A methionine in one of the target's loops marks this site, where three side chains of the starting binder gather around it. The target is a PTS EIIA type-1 domain-containing protein from Bacillota, and the binder is a 63-residue minibinder.

Target sequence: MLGFGKRKSVSPGNIAAVVSGQIIPIEKVKDEAFAKKMMGDGVAIVPSDDYIVSPCDGTVSMLYPTLHAFAVTSEDGMDILIHIGIDTVKLKGKGFRSFVKQGQKVHVGERIIRVDSYDMKNKGIDLTTMILFPSADKKIAVKKEGYADQGKTIVASYSV

Starting binder: KVKVSKDQLKDLVDFLVNRAKRHGIDAERFLEKVREKYKELGGKDHKKVLIFAKEEKEKAMKQ

Backbone model:
């Protein structure tokens, strides 16, 4: 590890937080399909910021038309699904804005989606954001607690 | 018992379809099989449909 103050790319197999906020275990998400890992292991963040950033260097392999979720395929080939909030597909894109197109190359910390959380919070929408590994055939080490800084805090890792 | 809503089923199946396309799988045929399973289950047991979709994707991706 090098000294503080240098901006660094994230090493292969290390996955950064997509949003600043409180880390919680995926098992504590208030959605049983995610909590029971039907879409793989993962980590969740209760967000304190409206910008969702890329968790790694890679390609935006899927950008949902409703913008509530997207996938980044890392340079080493890991599919990472970022799902913003619970049942947010029902918003049909309302309150989400994209900075990217599907197929675009991105770097860790690059802004992908902005969430207009003001209206959503007023409606009681749970914005807990998940980082999921639905196609992993190897163990993912996940962080289960603490505060994360988007694009900086490593919240998951796996062997490349 | 884990429940999967209709909207959530579509949400998660869309990811599986996208991944299938990226790996050269016939996404229309894959989605057709998932829809047939959905009809077979009376449009109700969305958890079983999601499990079926995951299994069909893995089967199609075998080398």
């Amino acid at each position: 590890m090098l000294g503080f103050g240098k901006r660094k790319s994230v090493s292969p197999g290390n996955i950064a937080a997509v949003v600043s906020g409180q880390i919680i275990p995926i098992e504590k998400v208030k959605d049983e399909a995610f909590a029971k890992k039907m879409m793989g292991d993962g980590v969740a963040i209760v967000p304190s910021d409206d910008y969702i950033v890329s968790p790694c260097d890679g390609t935006v392999s899927m950008l949902y038309p409703t913008l509530h979720a997207f996938a980044v395929t890392s340079e080493d080939g890991m599919d990472i699904l970022i799902h913003i909030g619970i049942d947010t597909v029902k918003l049909k894109g309302k309150g989400f804005r994209s900075f990217v197109k599907q197929g675009q190359k991105v770097h860790v910390g690059e802004r992908i989606i902005r969430v207009d959380s003001y209206d959503m919070k007023n409606k009681g929408i749970d914005l807990t954001t998940m980082i999921l590994f639905p196609s992993a055939d190897k163990k993912i080490a996940v962080k289960k607690e603490g505060y994360a800084d988007q694009g900086k805090t490593i919240v998951a890792s796996y062997s490349v | 018992k884990v429940k999967v809503s209709k909207d959530q089923l579509k949400d998660l199946v869309d990811f599986l379809v996208n991944r299938a396309k990226r790996h050269g799988i016939d996404a229309e045929r894959f989605l057709e099989k998932v829809r047939e399973k959905y009809k077979e289950l009376g449009g109700k047991d969305h958890k079983k449909v999601l499990i079926f979709a995951k299994e069909e994707k893995e089967k199609a991706m075998k080398q």

That methionine, target M38, meets the binder's helix 3, while helix 1 runs across the target from K90 and H68 to D79. All structures and binding effects here are computed, not measured.

## D7S and K54E

Here D7S with K54E sharply lowers predicted binding. In the starting design, D7 in helix 1 rests against target K90, and K54 in helix 3 hydrogen-bonds to the backbone of target M38. Glutamate cannot donate that bond, but the mutant has no reliable pose, and neither mutation can be blamed alone.

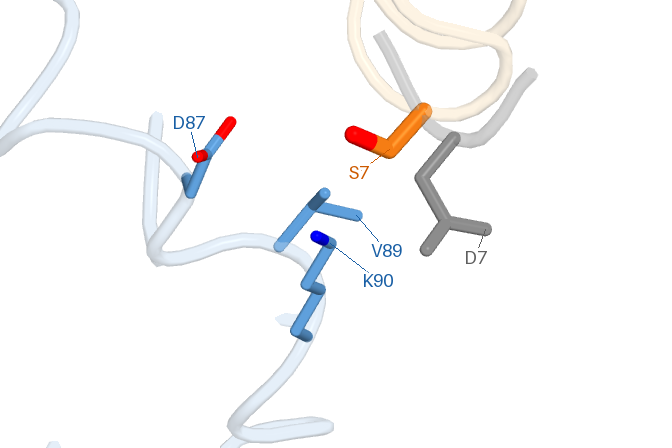
D7S beside target D87, V89 and K90, with the old side chain gray, the new one orange and target residues blue. These views use one predicted model apiece and draw its polar contacts as dashes; a bond that most other predictions lack is treated as absent in the text.

## K47E

With K47E in helix 3, predicted binding improves greatly, and the mutant becomes the current lead. Both side chains lie against target M38. Binder K3 gains a backbone hydrogen bond to target E32, while N18 loses one to the backbone of target S61. Removing a positive charge near the target's K36 and K37 may be what helps.

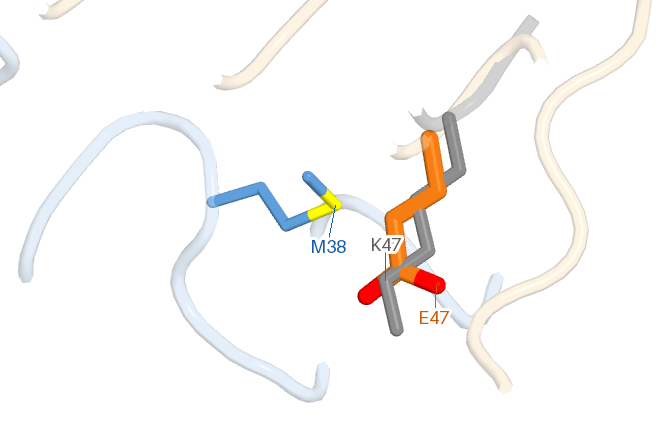
K47E with target M38.

## L12I

L12I in helix 1 is likely an improvement and is carried forward. Leucine touches target F34 and M39, whereas isoleucine keeps M39 and reaches P134. Binder V4 and Q8 also pick up target M38 and M39, although D11 loses a hydrogen bond to target Y64. The different branching may seat the helix better on this greasy patch.

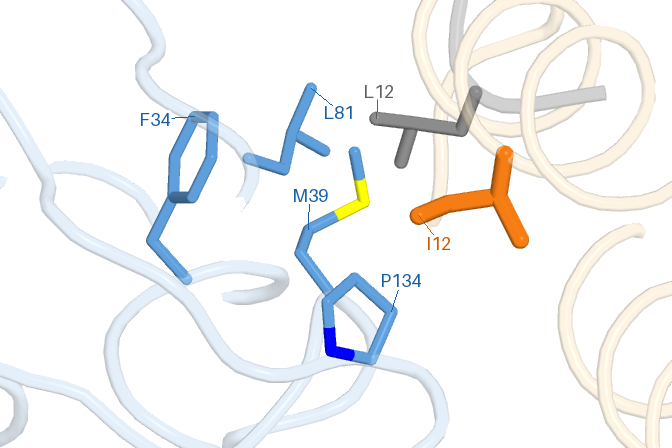
L12I among target F34, M39, L81 and P134.

## R19L

Against the current lead, the R19L mutant loses heavily on predicted affinity. This helix 1 arginine forms a salt bridge with target D79 and touches S135. Leucine still reaches D79 but leaves its charge without that partner, which probably explains the drop.

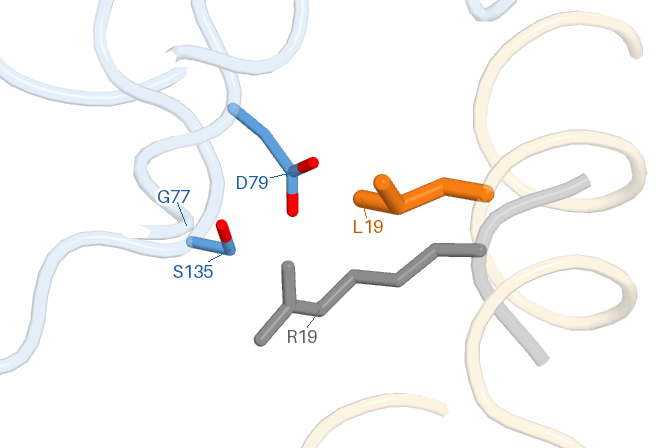
R19L with target G77, D79 and S135.

## K3N and F15D

The prediction for K3N with F15D is severely impaired binding, with no dependable pose. In the lead, binder loop residue K3 bonds to target E32 through the backbone, and F15 in helix 1 sits on target A71, D79, L81 and P134. An aspartate on this largely nonpolar surface, beside another acid, is the likelier culprit, though it is not tested alone.

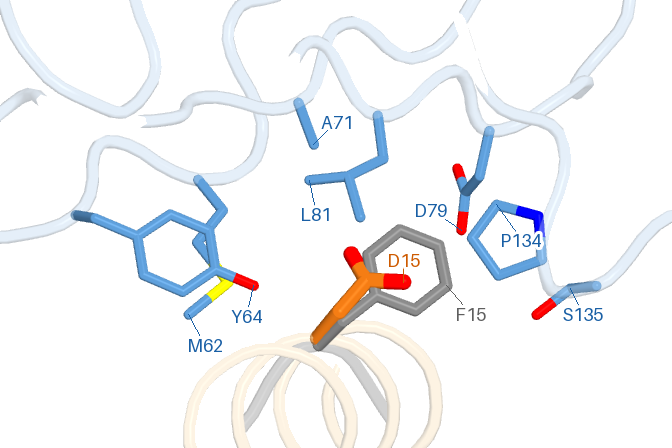
F15D, laid onto the earlier design's pose, near target M62, A71, D79, L81 and P134.

## F15I

Here F15I keeps predicted binding steady, and the lead retains F15. Isoleucine holds on to target D79, L81 and P134 and trades A71 for M62, while binder D11 gives up its hydrogen bonds to target H68 and H83. The position seems to accept a branched hydrophobe in place of the ring.

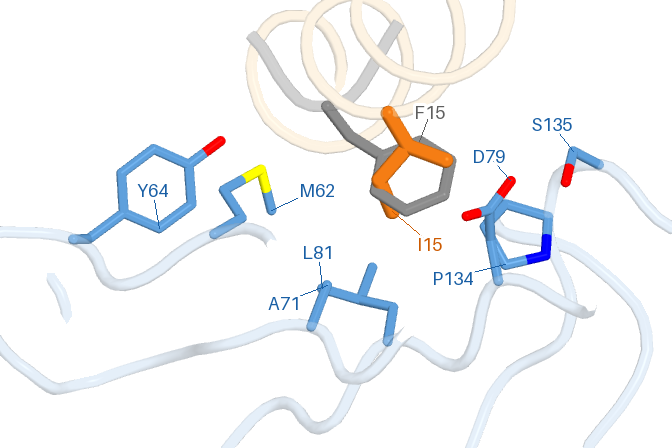
F15I near target M62, A71, D79, L81 and P134.

## L50I

With L50I in helix 3, modelled binding is essentially unchanged, so L50 stays. Either isomer packs against target M38, and the neighbouring binder residue I51 loses its contact there at no evident cost.

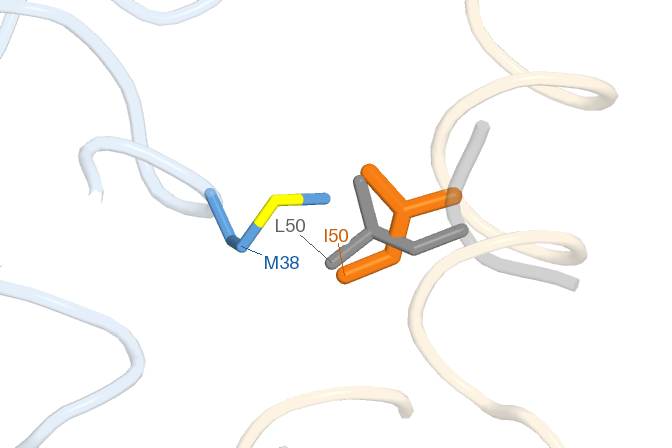
L50I with target M38.

## D14A

D14A in helix 1 is likely a major setback. Aspartate and alanine both only graze target M62 and Y64, and the one contact lost is between binder E47 and target M38. The contacts do not explain so large a drop.

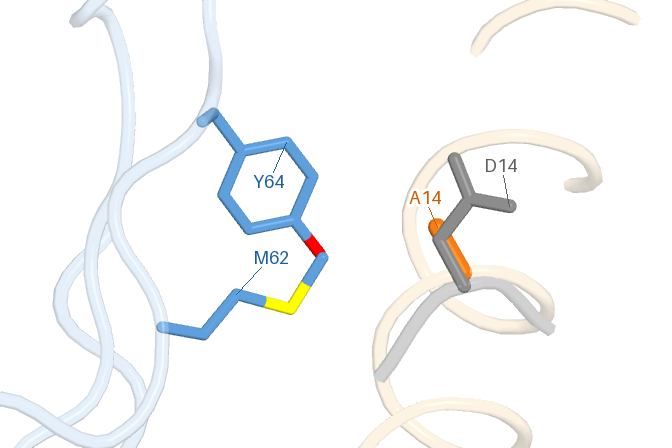
D14A beside target M62 and Y64.

## D14E and F15M

Against the current lead, the mutant with D14E and F15M falls far behind on predicted affinity. E14 stays at the fringe of target M62 and Y64, while M15 keeps target A71, D79 and P134 but misses L81. Binder D11 also loses its bond to target H83. Looser packing may contribute, but the two mutations cannot be separated.

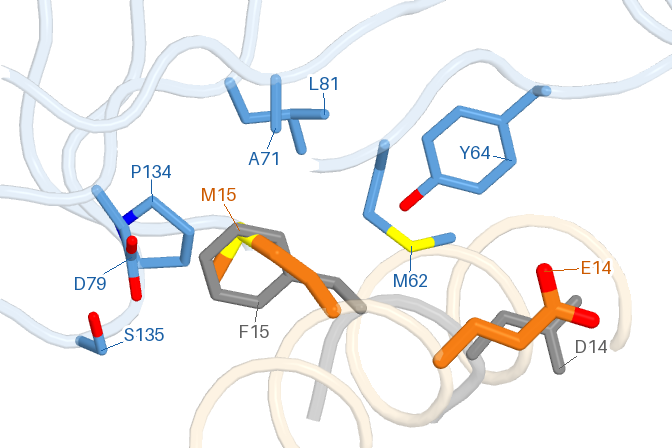
F15M and D14E near target M62, Y64, A71, D79, L81 and P134.

## I12Y and K57M

The model gives improved binding for I12Y with K57M, and the pair enters the lead. Tyrosine keeps the contacts with target M39 and P134 and adds a hydrogen bond to the P134 backbone. In helix 3, K57 bonds to target S135, whereas methionine makes no lasting contact. The new bond is a tempting explanation, but this mutant cannot assign credit.

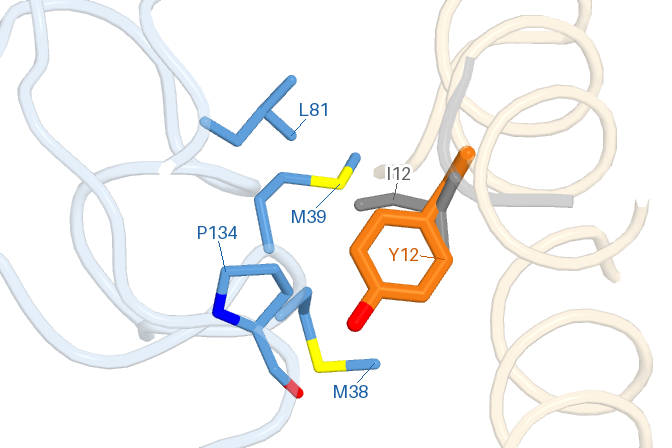
I12Y among target M38, M39, L81 and P134.

## D14S

Here D14S leaves predicted binding level, and D14 is kept. Serine, like aspartate, just brushes target M62 and Y64, and binder F15 regains target A71. Given the alanine result, a short polar side chain may matter more here than a charge.

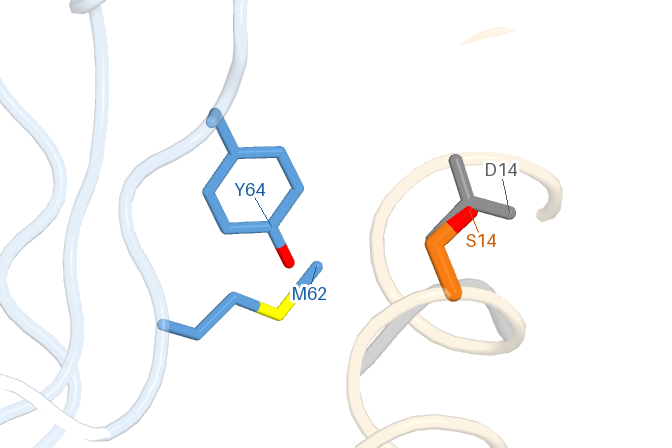
D14S beside target M62 and Y64.

## D11V and D14T

With D11V and D14T, both in helix 1, computed binding holds, and the lead is unchanged. Valine still touches target Y64 but drops D11's hydrogen bonds to Y64 and H68. Threonine makes fuller contact with target M62 and Y64, and binder N18 switches its hydrogen bond from target S61 to Q102. Either D11's bonds are dispensable or the new contacts compensate.

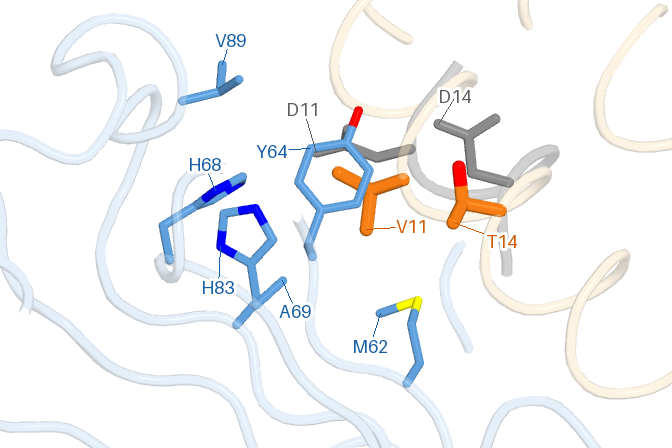
D11V and D14T near target M62, Y64, H68, H83 and V89.

## K54P

K54P is likely a severe setback, and no trustworthy pose emerges. Proline cannot supply lysine's hydrogen bond to the backbone of target M38, and it may also distort helix 3. Either could account for the loss.

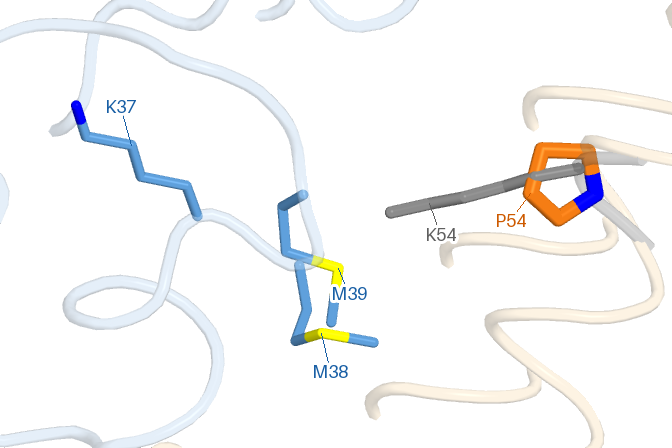
K54P, laid onto the earlier design's pose, beside target K37, M38 and M39.

## E47I

Against the current lead, the E47I mutant ties on predicted affinity and is not adopted. Glutamate by now only skims target M38, and isoleucine packs against it as binder V2 loses that contact. The tie suggests that the gain from K47E owes more to removing lysine than to adding an acid.

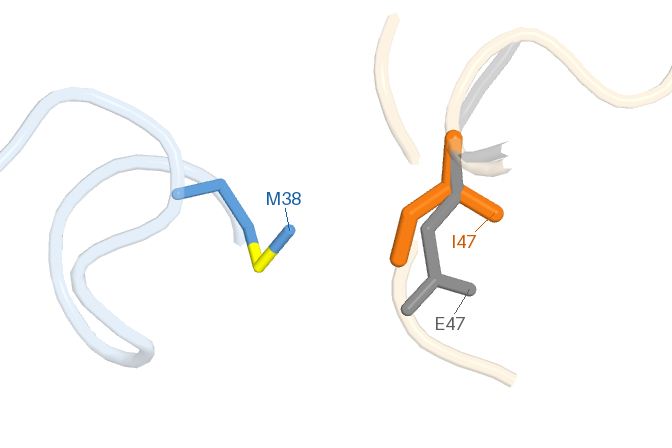
E47I with target M38.

## E47L

The prediction for E47L is unaltered binding, so E47 remains. Leucine also contacts target M38 more fully than glutamate does, and binder V2 again loses it. Extra hydrophobic contact from this position appears to bring no net benefit.

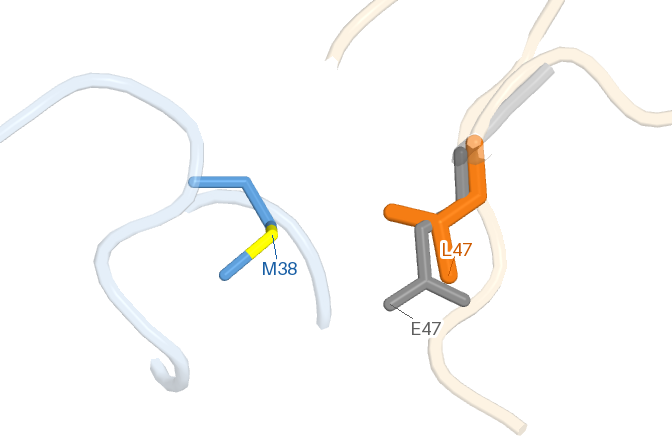
E47L with target M38.

## Y12I

Here the reversion Y12I keeps modelled binding steady, and Y12 stays. Isoleucine retains target M39 and P134 without the hydrogen bond to the P134 backbone, and binder D11 recovers its bond to target H83. Because M57 is still present, the earlier gain may owe more to K57M than to tyrosine, although M57's contacts offer no reason why.

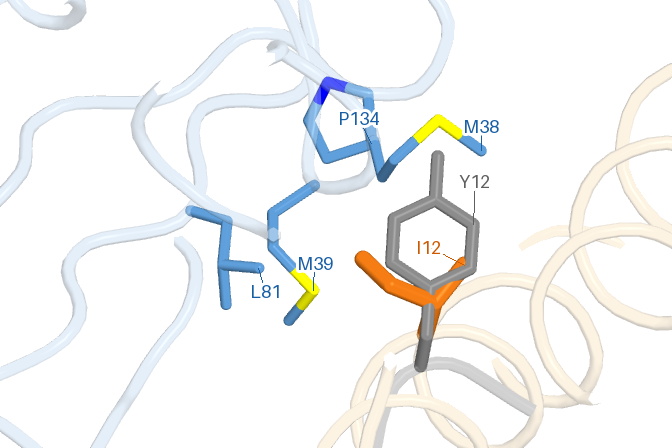
Y12I among target M38, M39, L81 and P134.

## K1R

With K1R in the binder's N-terminal loop, predicted binding stays about the same, and K1 is retained. Both residues are positive and hardly reach target E32, so the interface changes little.

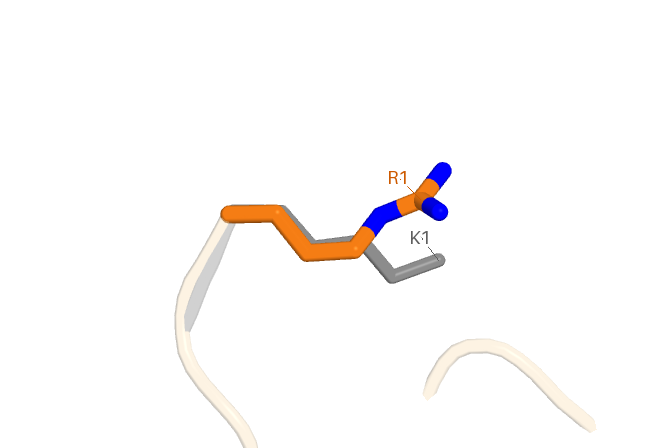
K1R, with no target residue close enough to be drawn.

## What the target wants

The best design carries L12Y, K47E and K57M and is predicted to bind far better than the start, with a confidently modelled interface.

Final binder: KVKVSKDQLKDYVDFLVNRAKRHGIDAERFLEKVREKYKELGGKDHEKVLIFAKEEMEKAMKQ

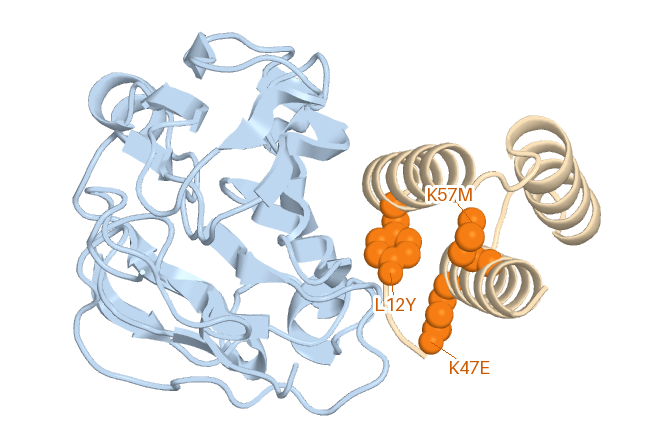
The final complex, with the target pale blue, the binder pale orange and side chains that differ from the start as orange spheres.

On helix 1, the predictions favor hydrophobic bulk at position 12 (isoleucine or tyrosine) against target M39 and P134, and at 15 (phenylalanine or isoleucine) near target M62 and P134. They favor arginine at 19 to pair with target D79, which binder R22 also bridges. Position 14 does best with a short polar residue such as aspartate or serine, while the hydrogen bonds of D11 can go, at least alongside T14.

On helix 3, they favor surrounding target M38, with leucine or isoleucine at 50 and lysine at 54 to bond to its backbone. Position 47 accepts glutamate, isoleucine or leucine, and methionine may be preferable to lysine at 57.

The residues to avoid are lysine at 47, alanine at 14, leucine at 19 and proline at 54. Acids at 15 or 54, and the combination of E14 with M15, are also suspect, though that evidence comes only from double mutants.